# Designing a helical minibinder against holo-ACP synthase

The chosen site on bacterial holo-ACP synthase poses a problem of mixed chemistry: its β-strands display greasy side chains beside serines, charged groups and exposed backbone. A binder must cover the first without stranding the hydrogen-bonding groups. Every structure and binding effect described here is a computer prediction, not a measurement.

Target sequence: MSKVFGVGVDLVYEKEIAHWLDWSEERLKKTLHSKELEDLRSSKWSAEKLASRIAAKEAFYKASGISFKPNDLGVLSNPKGKPFFCFSEKIKSKMKNKKSHLSISHSLGCSIAFVVIEND

Starting design, 94 residues: GFNPGEPVSLEEVERAALEVIRLFDELEEKAASKGGKKSGYNEKDLMEVLSKMIEFFEMVSKFIQQGDATQEEKKEAMRLFESIKSELEKLIAQ

In silico complex, binder last:
Amino acid sequence: MSKVFGVGVDLVYEKEIAHWLDWSEERLKKTLHSKELEDLRSSKWSAEKLASRIAAKEAFYKASGISFKPNDLGVLSNPKGKPFFCFSEKIKSKMKNKKSHLSISHSLGCSIAFVVIEND
Amino acid sequence: GFNPGEPVSLEEVERAALEVIRLFDELEEKAASKGGKKSGYNEKDLMEVLSKMIEFFEMVSKFIQQGDATQEEKKEAMRLFESIKSELEKLIAQ
Repeated sequence: MSKVFGVGVDLVYEKEIAHWLDWSEERLKKTLHSKELEDLRSSKWSAEKLASRIAAKEAFYKASGISFKPNDLGVLSNPKGKPFFCFSEKIKSKMKNKKSHLSISHSLGCSIAFVVIEND
Repeated sequence: GFNPGEPVSLEEVERAALEVIRLFDELEEKAASKGGKKSGYNEKDLMEVLSKMIEFFEMVSKFIQQGDATQEEKKEAMRLFESIKSELEKLIAQ
């Protein structure tokens, strides 16, 4: 019995998306989950942090095949800095009986996300 | 362990992807605990293993989308996995 449902990887060059941080909050709402917006309001994001969120969402799309708007999926970090996904209700229902694993790395101006989705 | 002379199942390759994530999480967790902030890895060594991880994940993604792969493709993926595992374990040990 296969434990793995899908995998995905995505790489984002930080300089290519750095200008997104100059967008209005209204424009950013189309890209960021409400929890990510709360984080942005409480602390200034680097291009590295933004690139990591974009890469993670793209990697999740590749791993899951779920059609979603970018703001349906959030990427948060625990106090130790470990990233994890925050799902809208639409995604939660499709992830029933599944687990996601997310790893993010930064090197040489790139943010790279790796996702594995396994069946419970 | 991987044995290059024996047939490789898709499930073995899939489990290897989970192990890569687990090892990388272990590396990041160790780095975070040193002084309460990320320590610098040797960036060249880190980038080399990350490149291999990207290649490996793209291979595994393709195999899953196609529903399987040839024995040669799966063995290649497992050889790449063993290289990634070795490099991550070295970085963790530092």

The binder meets the site with two helices. A script chooses the substitutions, always in the binder, and each variant is compared with the current lead, initially the starting design.

## 1. Binder positions 14 and 60

With p.Glu14Phe and p.Val60Gly, the model finds binding far less likely. Glu14 hydrogen-bonds to target Ser2 and rests on Val4, while Val60 covers target Val7. The variant has no reliable pose, but losing a polar partner and putting flexible glycine in a helix are both plausible costs.

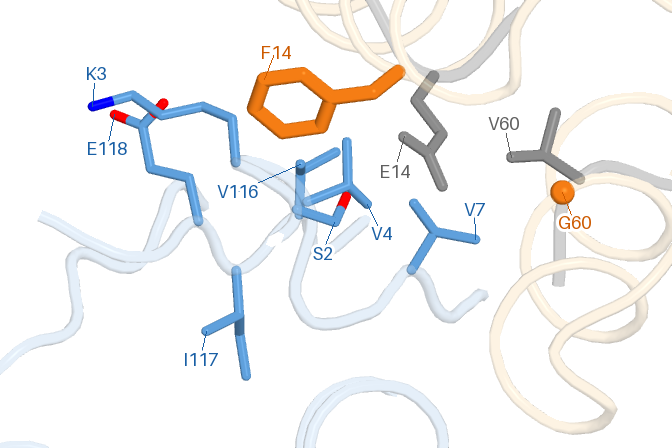
p.Glu14Phe and p.Val60Gly near target Ser2, Val4 and Val7, with old side chains gray, new ones orange and target residues blue. Here and below, any dashes link polar atoms that lie close in one sampled model; the text counts only contacts that most of the models share.

## 2. Binder positions 11, 21, 38 and 43

Combining p.Glu11Asp, p.Ile21Leu, p.Lys38Leu and p.Glu43Pro makes binding less likely, by the model. Leu21 keeps isoleucine's contacts with target His101, Phe114 and Val116, and positions 11 and 38 are marginal throughout. Pro43 reaches target Ser107 through its backbone but lacks glutamate's hydrogen bond to the Leu108 backbone, which may contribute.

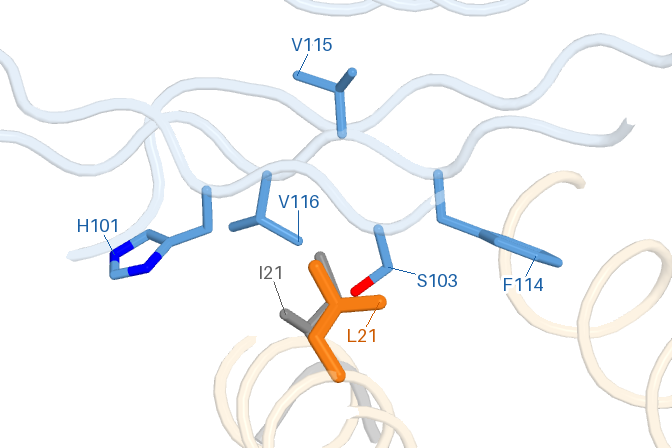
p.Ile21Leu beside target His101, Phe114 and Val116.

## 3. Binder positions 25, 53 and 54

The variant carrying p.Asp25Val, p.Met53Ala and p.Ile54Asp is far less likely to bind, by the model. No dependable placement emerges. Valine cannot reproduce Asp25's salt bridge to target Lys82, alanine offers target Phe114 less cover, and Asp54 brings charge to where isoleucine meets target Val9, Ile112 and Phe114.

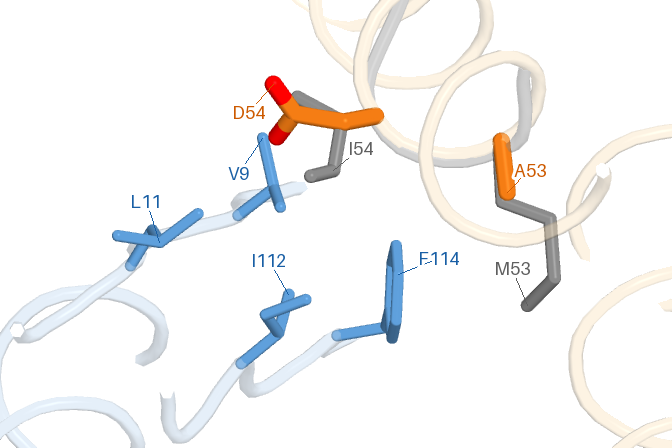
p.Ile54Asp and p.Met53Ala, overlaid on the earlier pose, near target Val9, Ile112 and Phe114.

## 4. Binder positions 14, 18, 43 and 60

Predicted binding becomes much less likely after p.Glu14Ile, p.Leu18Arg, p.Glu43His and p.Val60Ile. The model cannot settle on a complex. Leu18 in the current lead lies against target Val4, His101, Val116 and Glu118, so arginine may suit the nearby acid but not the valines. Both glutamates' hydrogen bonds are also at stake.

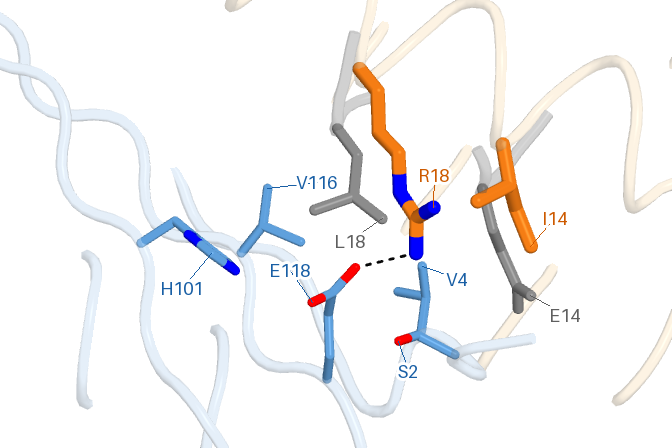
p.Leu18Arg and p.Glu14Ile near target Ser2, Val4, His101, Val116 and Glu118.

## 5. Binder positions 24, 43 and 58

The model rates p.Phe24Tyr with p.Glu43Phe and p.Glu58Gly as less likely to bind. Tyr24 adds a hydrogen bond to target Ser105, but Phe43 only leans on target Leu108, giving up the bonds to Ser107 and the Leu108 backbone. Gly58 loses a faint contact and may loosen the second helix.

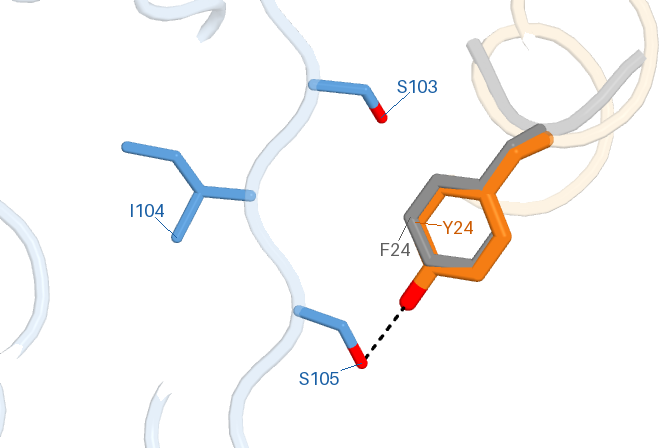
p.Phe24Tyr beside target Ser103, Ile104 and Ser105.

## 6. Binder positions 43, 50, 54 and 58

Together, p.Glu43Gly, p.Leu50Ile, p.Ile54Asp and p.Glu58Lys sharply reduce the modelled likelihood of binding. Positions 50 and 54 both leave target Phe114: Ile50 retains only Ile112, and Asp54 only Val9. Gly43 releases target Leu108, and binder Asp25 and Ser61 lose hydrogen bonds. New contacts elsewhere apparently cannot offset the thinner hydrophobic packing.

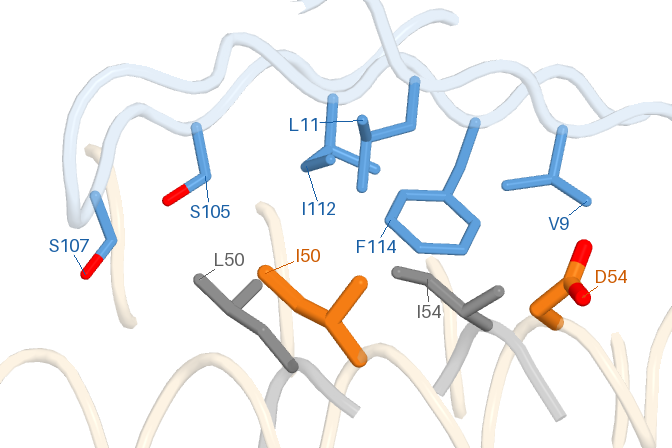
p.Leu50Ile and p.Ile54Asp near target Val9, Ser105, Ile112 and Phe114.

## 7. Binder positions 14, 21 and 47

With p.Glu14Ala, p.Ile21Phe and p.Met47Ala, the design is more likely to bind, by the model, and becomes the current lead. Phe21 keeps target His101, Phe114 and Val116 and extends to Leu102 and Ser103. The alanines still touch target Val4 and Leu108, and binder Arg22 pairs with target Glu118. Hydrogen bonds to target Ser2, Ser103 and Ser107 disappear, suggesting they are dispensable. The ring's broader coverage is a plausible, though not isolated, cause.

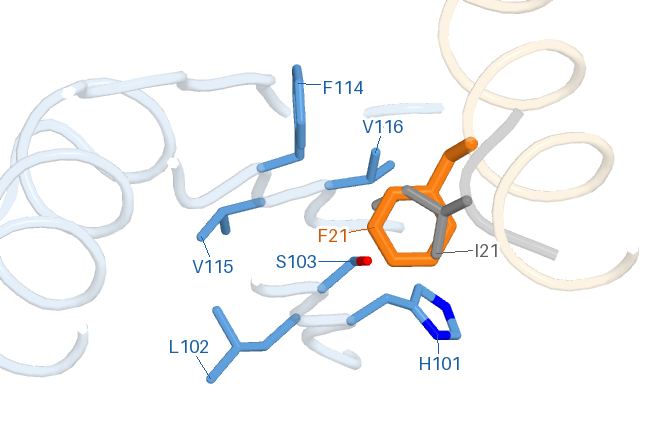
p.Ile21Phe among target His101, Leu102, Ser103, Phe114 and Val116.

## 8. Binder positions 54 and 65

Adding p.Ile54Val and p.Gln65Phe raises the predicted likelihood of binding, and both are carried forward. Val54 stays on target Val9 and Phe114 but leaves Ile112, which binder Leu50 regains. Phe65 drops glutamine's bond to the target Lys62 backbone and finds no stable partner. The contacts do not clearly explain the gain.

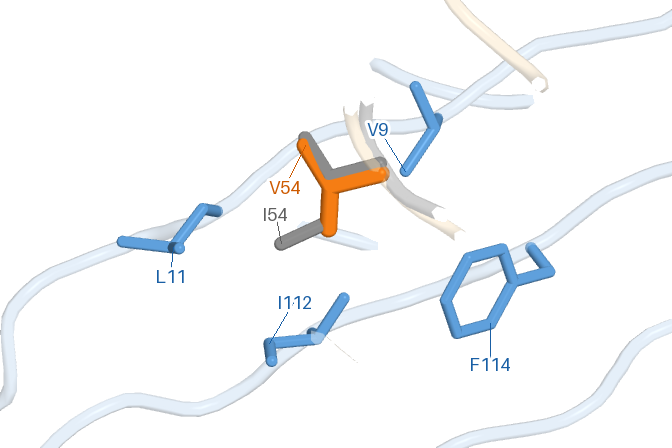
p.Ile54Val beside target Val9, Ile112 and Phe114.

## 9. Binder positions 28, 57 and 61

The set p.Glu28Pro, p.Phe57Tyr and p.Ser61Asp leaves binding about as likely as before, by the model, and is not kept. Tyr57 preserves the ring's contacts with target Val7, Val9, Phe114 and Val116. Asp61 gives up serine's bond to the target Val7 backbone, and Pro28 loses only glancing contacts.

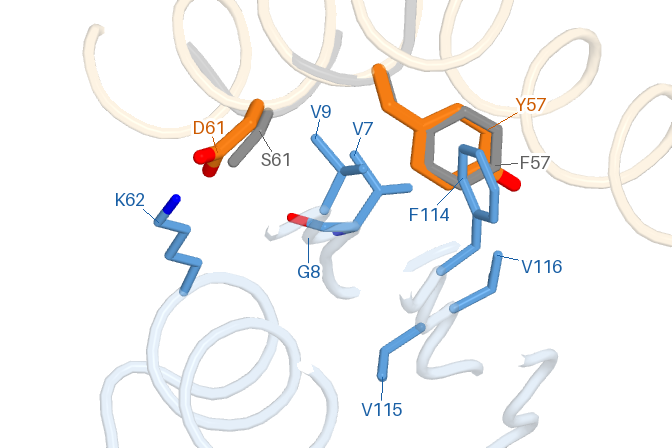
p.Phe57Tyr and p.Ser61Asp near target Val7, Val9, Lys62 and Phe114.

## 10. Binder positions 50 and 61

Introducing p.Leu50His and p.Ser61Trp makes the design far less likely to bind, by the model. His50 holds none of leucine's contacts with target Ser105, Ile112 and Phe114. Trp61 touches target Val7 without the backbone bond. The binder shifts and its Ile64 leaves target Gly6 and Val7, perhaps reflecting polarity at 50, bulk at 61, or both.

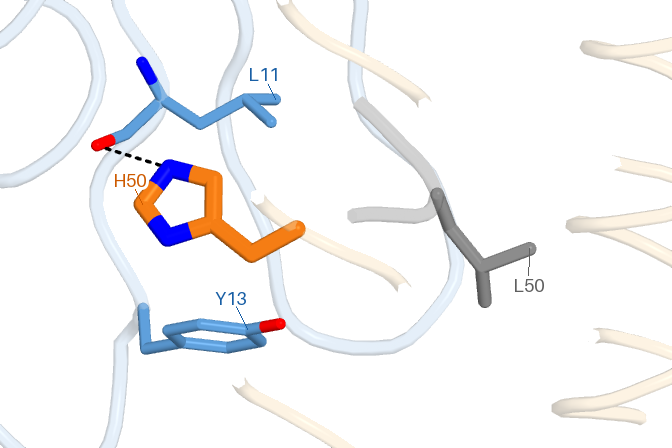
p.Leu50His, with the old binder overlaid on the new pose, near target Leu11 and Tyr13.

## 11. Binder positions 21 and 50

For p.Phe21His with p.Leu50Phe, modelled binding is much less likely. His21 hydrogen-bonds to target Ser103 but abandons Phe114 and Val116. Phe50 lies on target Ser105 and Ser107, away from Ile112 and Phe114. Both positions thus leave the hydrophobic center, a probable reason for the decline.

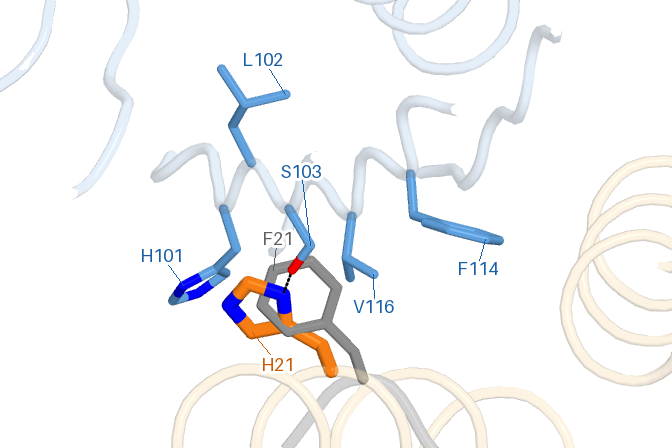
p.Phe21His near target His101, Ser103, Phe114 and Val116.

## 12. Binder positions 14, 15, 18 and 21

The model considers a variant with p.Ala14Lys, p.Arg15Ala, p.Leu18Tyr and p.Phe21Tyr far less likely to bind. Its position is uncertain, so new contacts cannot be read. Larger, more polar side chains at 14, 18 and 21 may fit poorly over target Val4, Phe114 and Val116.

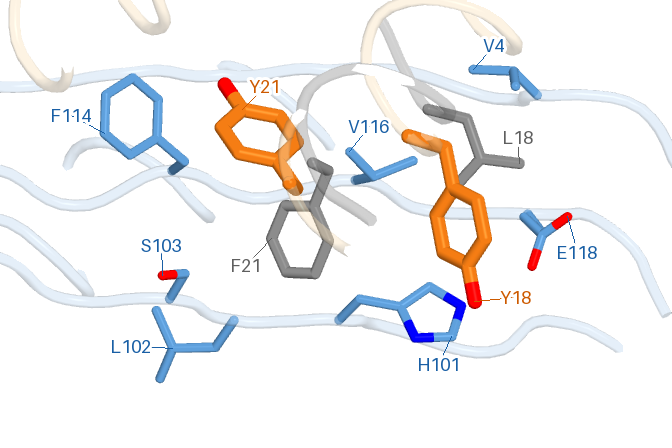
p.Phe21Tyr and p.Leu18Tyr, overlaid on the earlier pose, near target Val4, His101, Phe114 and Val116.

## 13. Binder positions 50, 53, 58 and 60

After p.Leu50Tyr, p.Met53Val, p.Glu58Met and p.Val60Ser, the predicted chance of binding falls steeply. No convincing complex forms. The replaced residues line the second helix against target Val7, Val9, Ser105, Ile112 and Phe114, where added hydroxyls and a shorter side chain at 53 could all disturb packing.

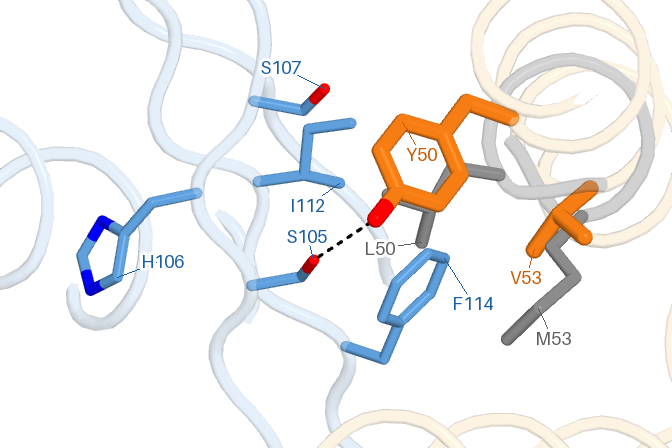
p.Leu50Tyr and p.Met53Val near target Ser105, Ile112 and Phe114.

## 14. Binder positions 21 and 60

Pairing p.Phe21Glu with p.Val60Gln leaves the design far less likely to bind, by the model. The pose is unresolved. Both substitutions replace hydrophobic cover, over target Phe114 and Val116 and over Val7 respectively, with groups that are costly to remove from water.

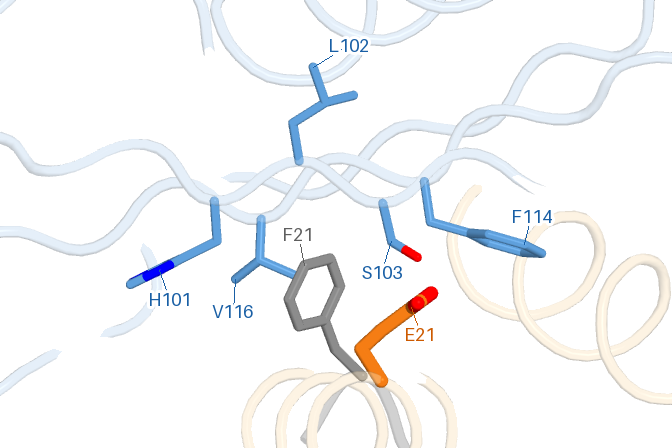
p.Phe21Glu, overlaid on the earlier pose, near target His101, Phe114 and Val116.

## 15. Binder positions 15 and 57

With p.Arg15Ala and p.Phe57Leu, binding is much less likely in the model. Leu57 keeps target Val7, Val9 and Phe114 but misses Val116, and binder Val60 slips off Val7. Because Arg15 only grazes target Val4 and tyrosine is tolerated at 57, the lost ring is the likelier cause.

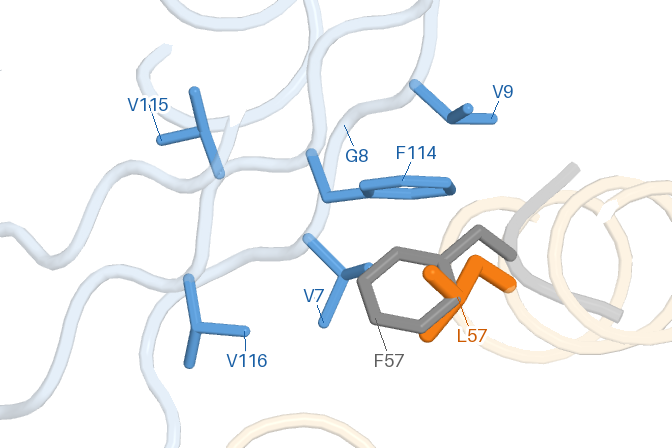
p.Phe57Leu among target Val7, Val9, Phe114 and Val116.

## 16. Binder positions 11, 15, 24 and 28

The variant with p.Glu11Asp, p.Arg15Asn, p.Phe24Leu and p.Glu28His is more likely to bind, by the model, and becomes the current lead. His28 replaces a marginal contact with hydrogen bonds to target Ser105 and the Ile104 backbone, while Leu24 moves from target Ser105 to Phe114. Asp11 bonds to target Ser2, and Asn15 stays peripheral. Better matching of polar and nonpolar partners may explain the joint gain.

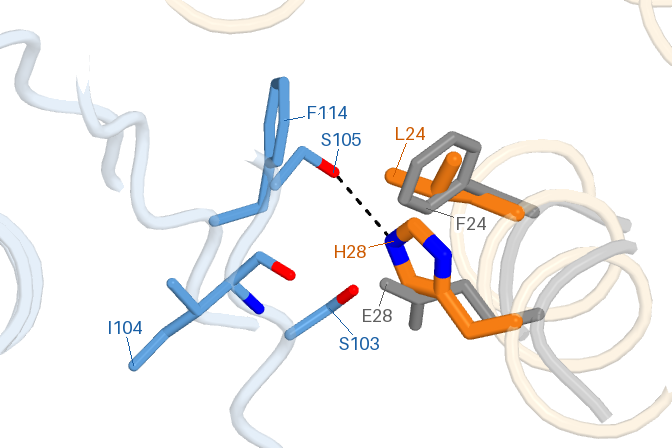
p.Glu28His and p.Phe24Leu near target Ile104, Ser105 and Phe114.

## 17. Binder positions 21 and 61

By the model, p.Phe21Met plus p.Ser61Val is less likely to bind. Met21 keeps the ring's partners and adds target Val115, but a flexible chain may pack less firmly. Val61 loses the bond to the target Val7 backbone, although that loss is tolerated with aspartate, and binder Ile64 leaves target Gly6. The contacts do not settle the cause.

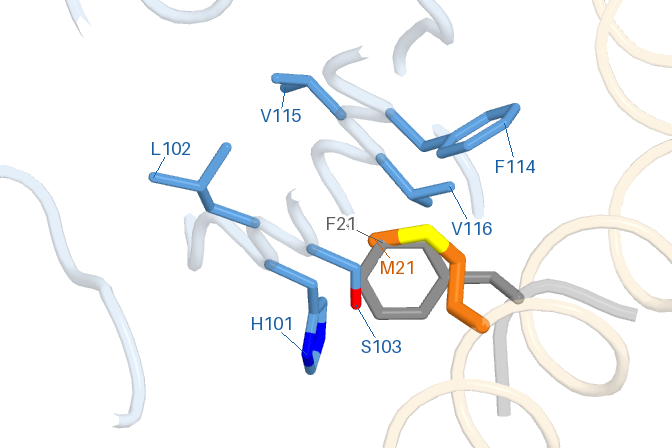
p.Phe21Met among target His101, Phe114, Val115 and Val116.

## The resulting design

The best design is variant 16, which also carries the substitutions from variants 7 and 8. It has a confidently predicted interface and, by the model, is far more likely to bind than the starting design.

Final sequence: GFNPGEPVSLDEVANAALEVFRLLDELHEKAASKGGKKSGYNEKDLAEVLSKMVEFFEMVSKFIFQGDATQEEKKEAMRLFESIKSELEKLIAQ

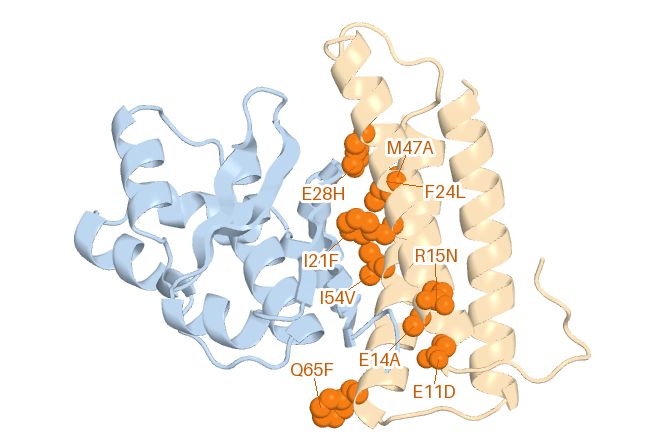
The final complex, target pale blue and binder pale orange, with side chains that differ from the start as orange spheres.

## What the target wants

The predictions favor continuous hydrophobic cover over target Val7, Val9, Ile112, Phe114 and Val116. On the binder, that means phenylalanine at 21, an aromatic ring at 57, leucine at 50 and a compact aliphatic residue at 54. Binder Leu18, Leu24, Met53, Val60 and Ile64 extend the patch, and alanine suffices at 14 and 47.

Polar groups are favored around the rim: binder Asp11 at target Ser2, Asp25 at Lys82, His28 at Ile104 and Ser105, and Ser61 at the Val7 backbone. Binder Arg22 ends up near target Lys3, an untested pairing of like charges.

The predictions disfavor charged or polar residues at binder positions 18, 21, 50, 54 and 60, rings at 50, and losing the ring at 57. Extra hydrogen bonds do not appear to repay uncovering target Phe114. Since every variant combines substitutions, these preferences are inferences from recurring patterns.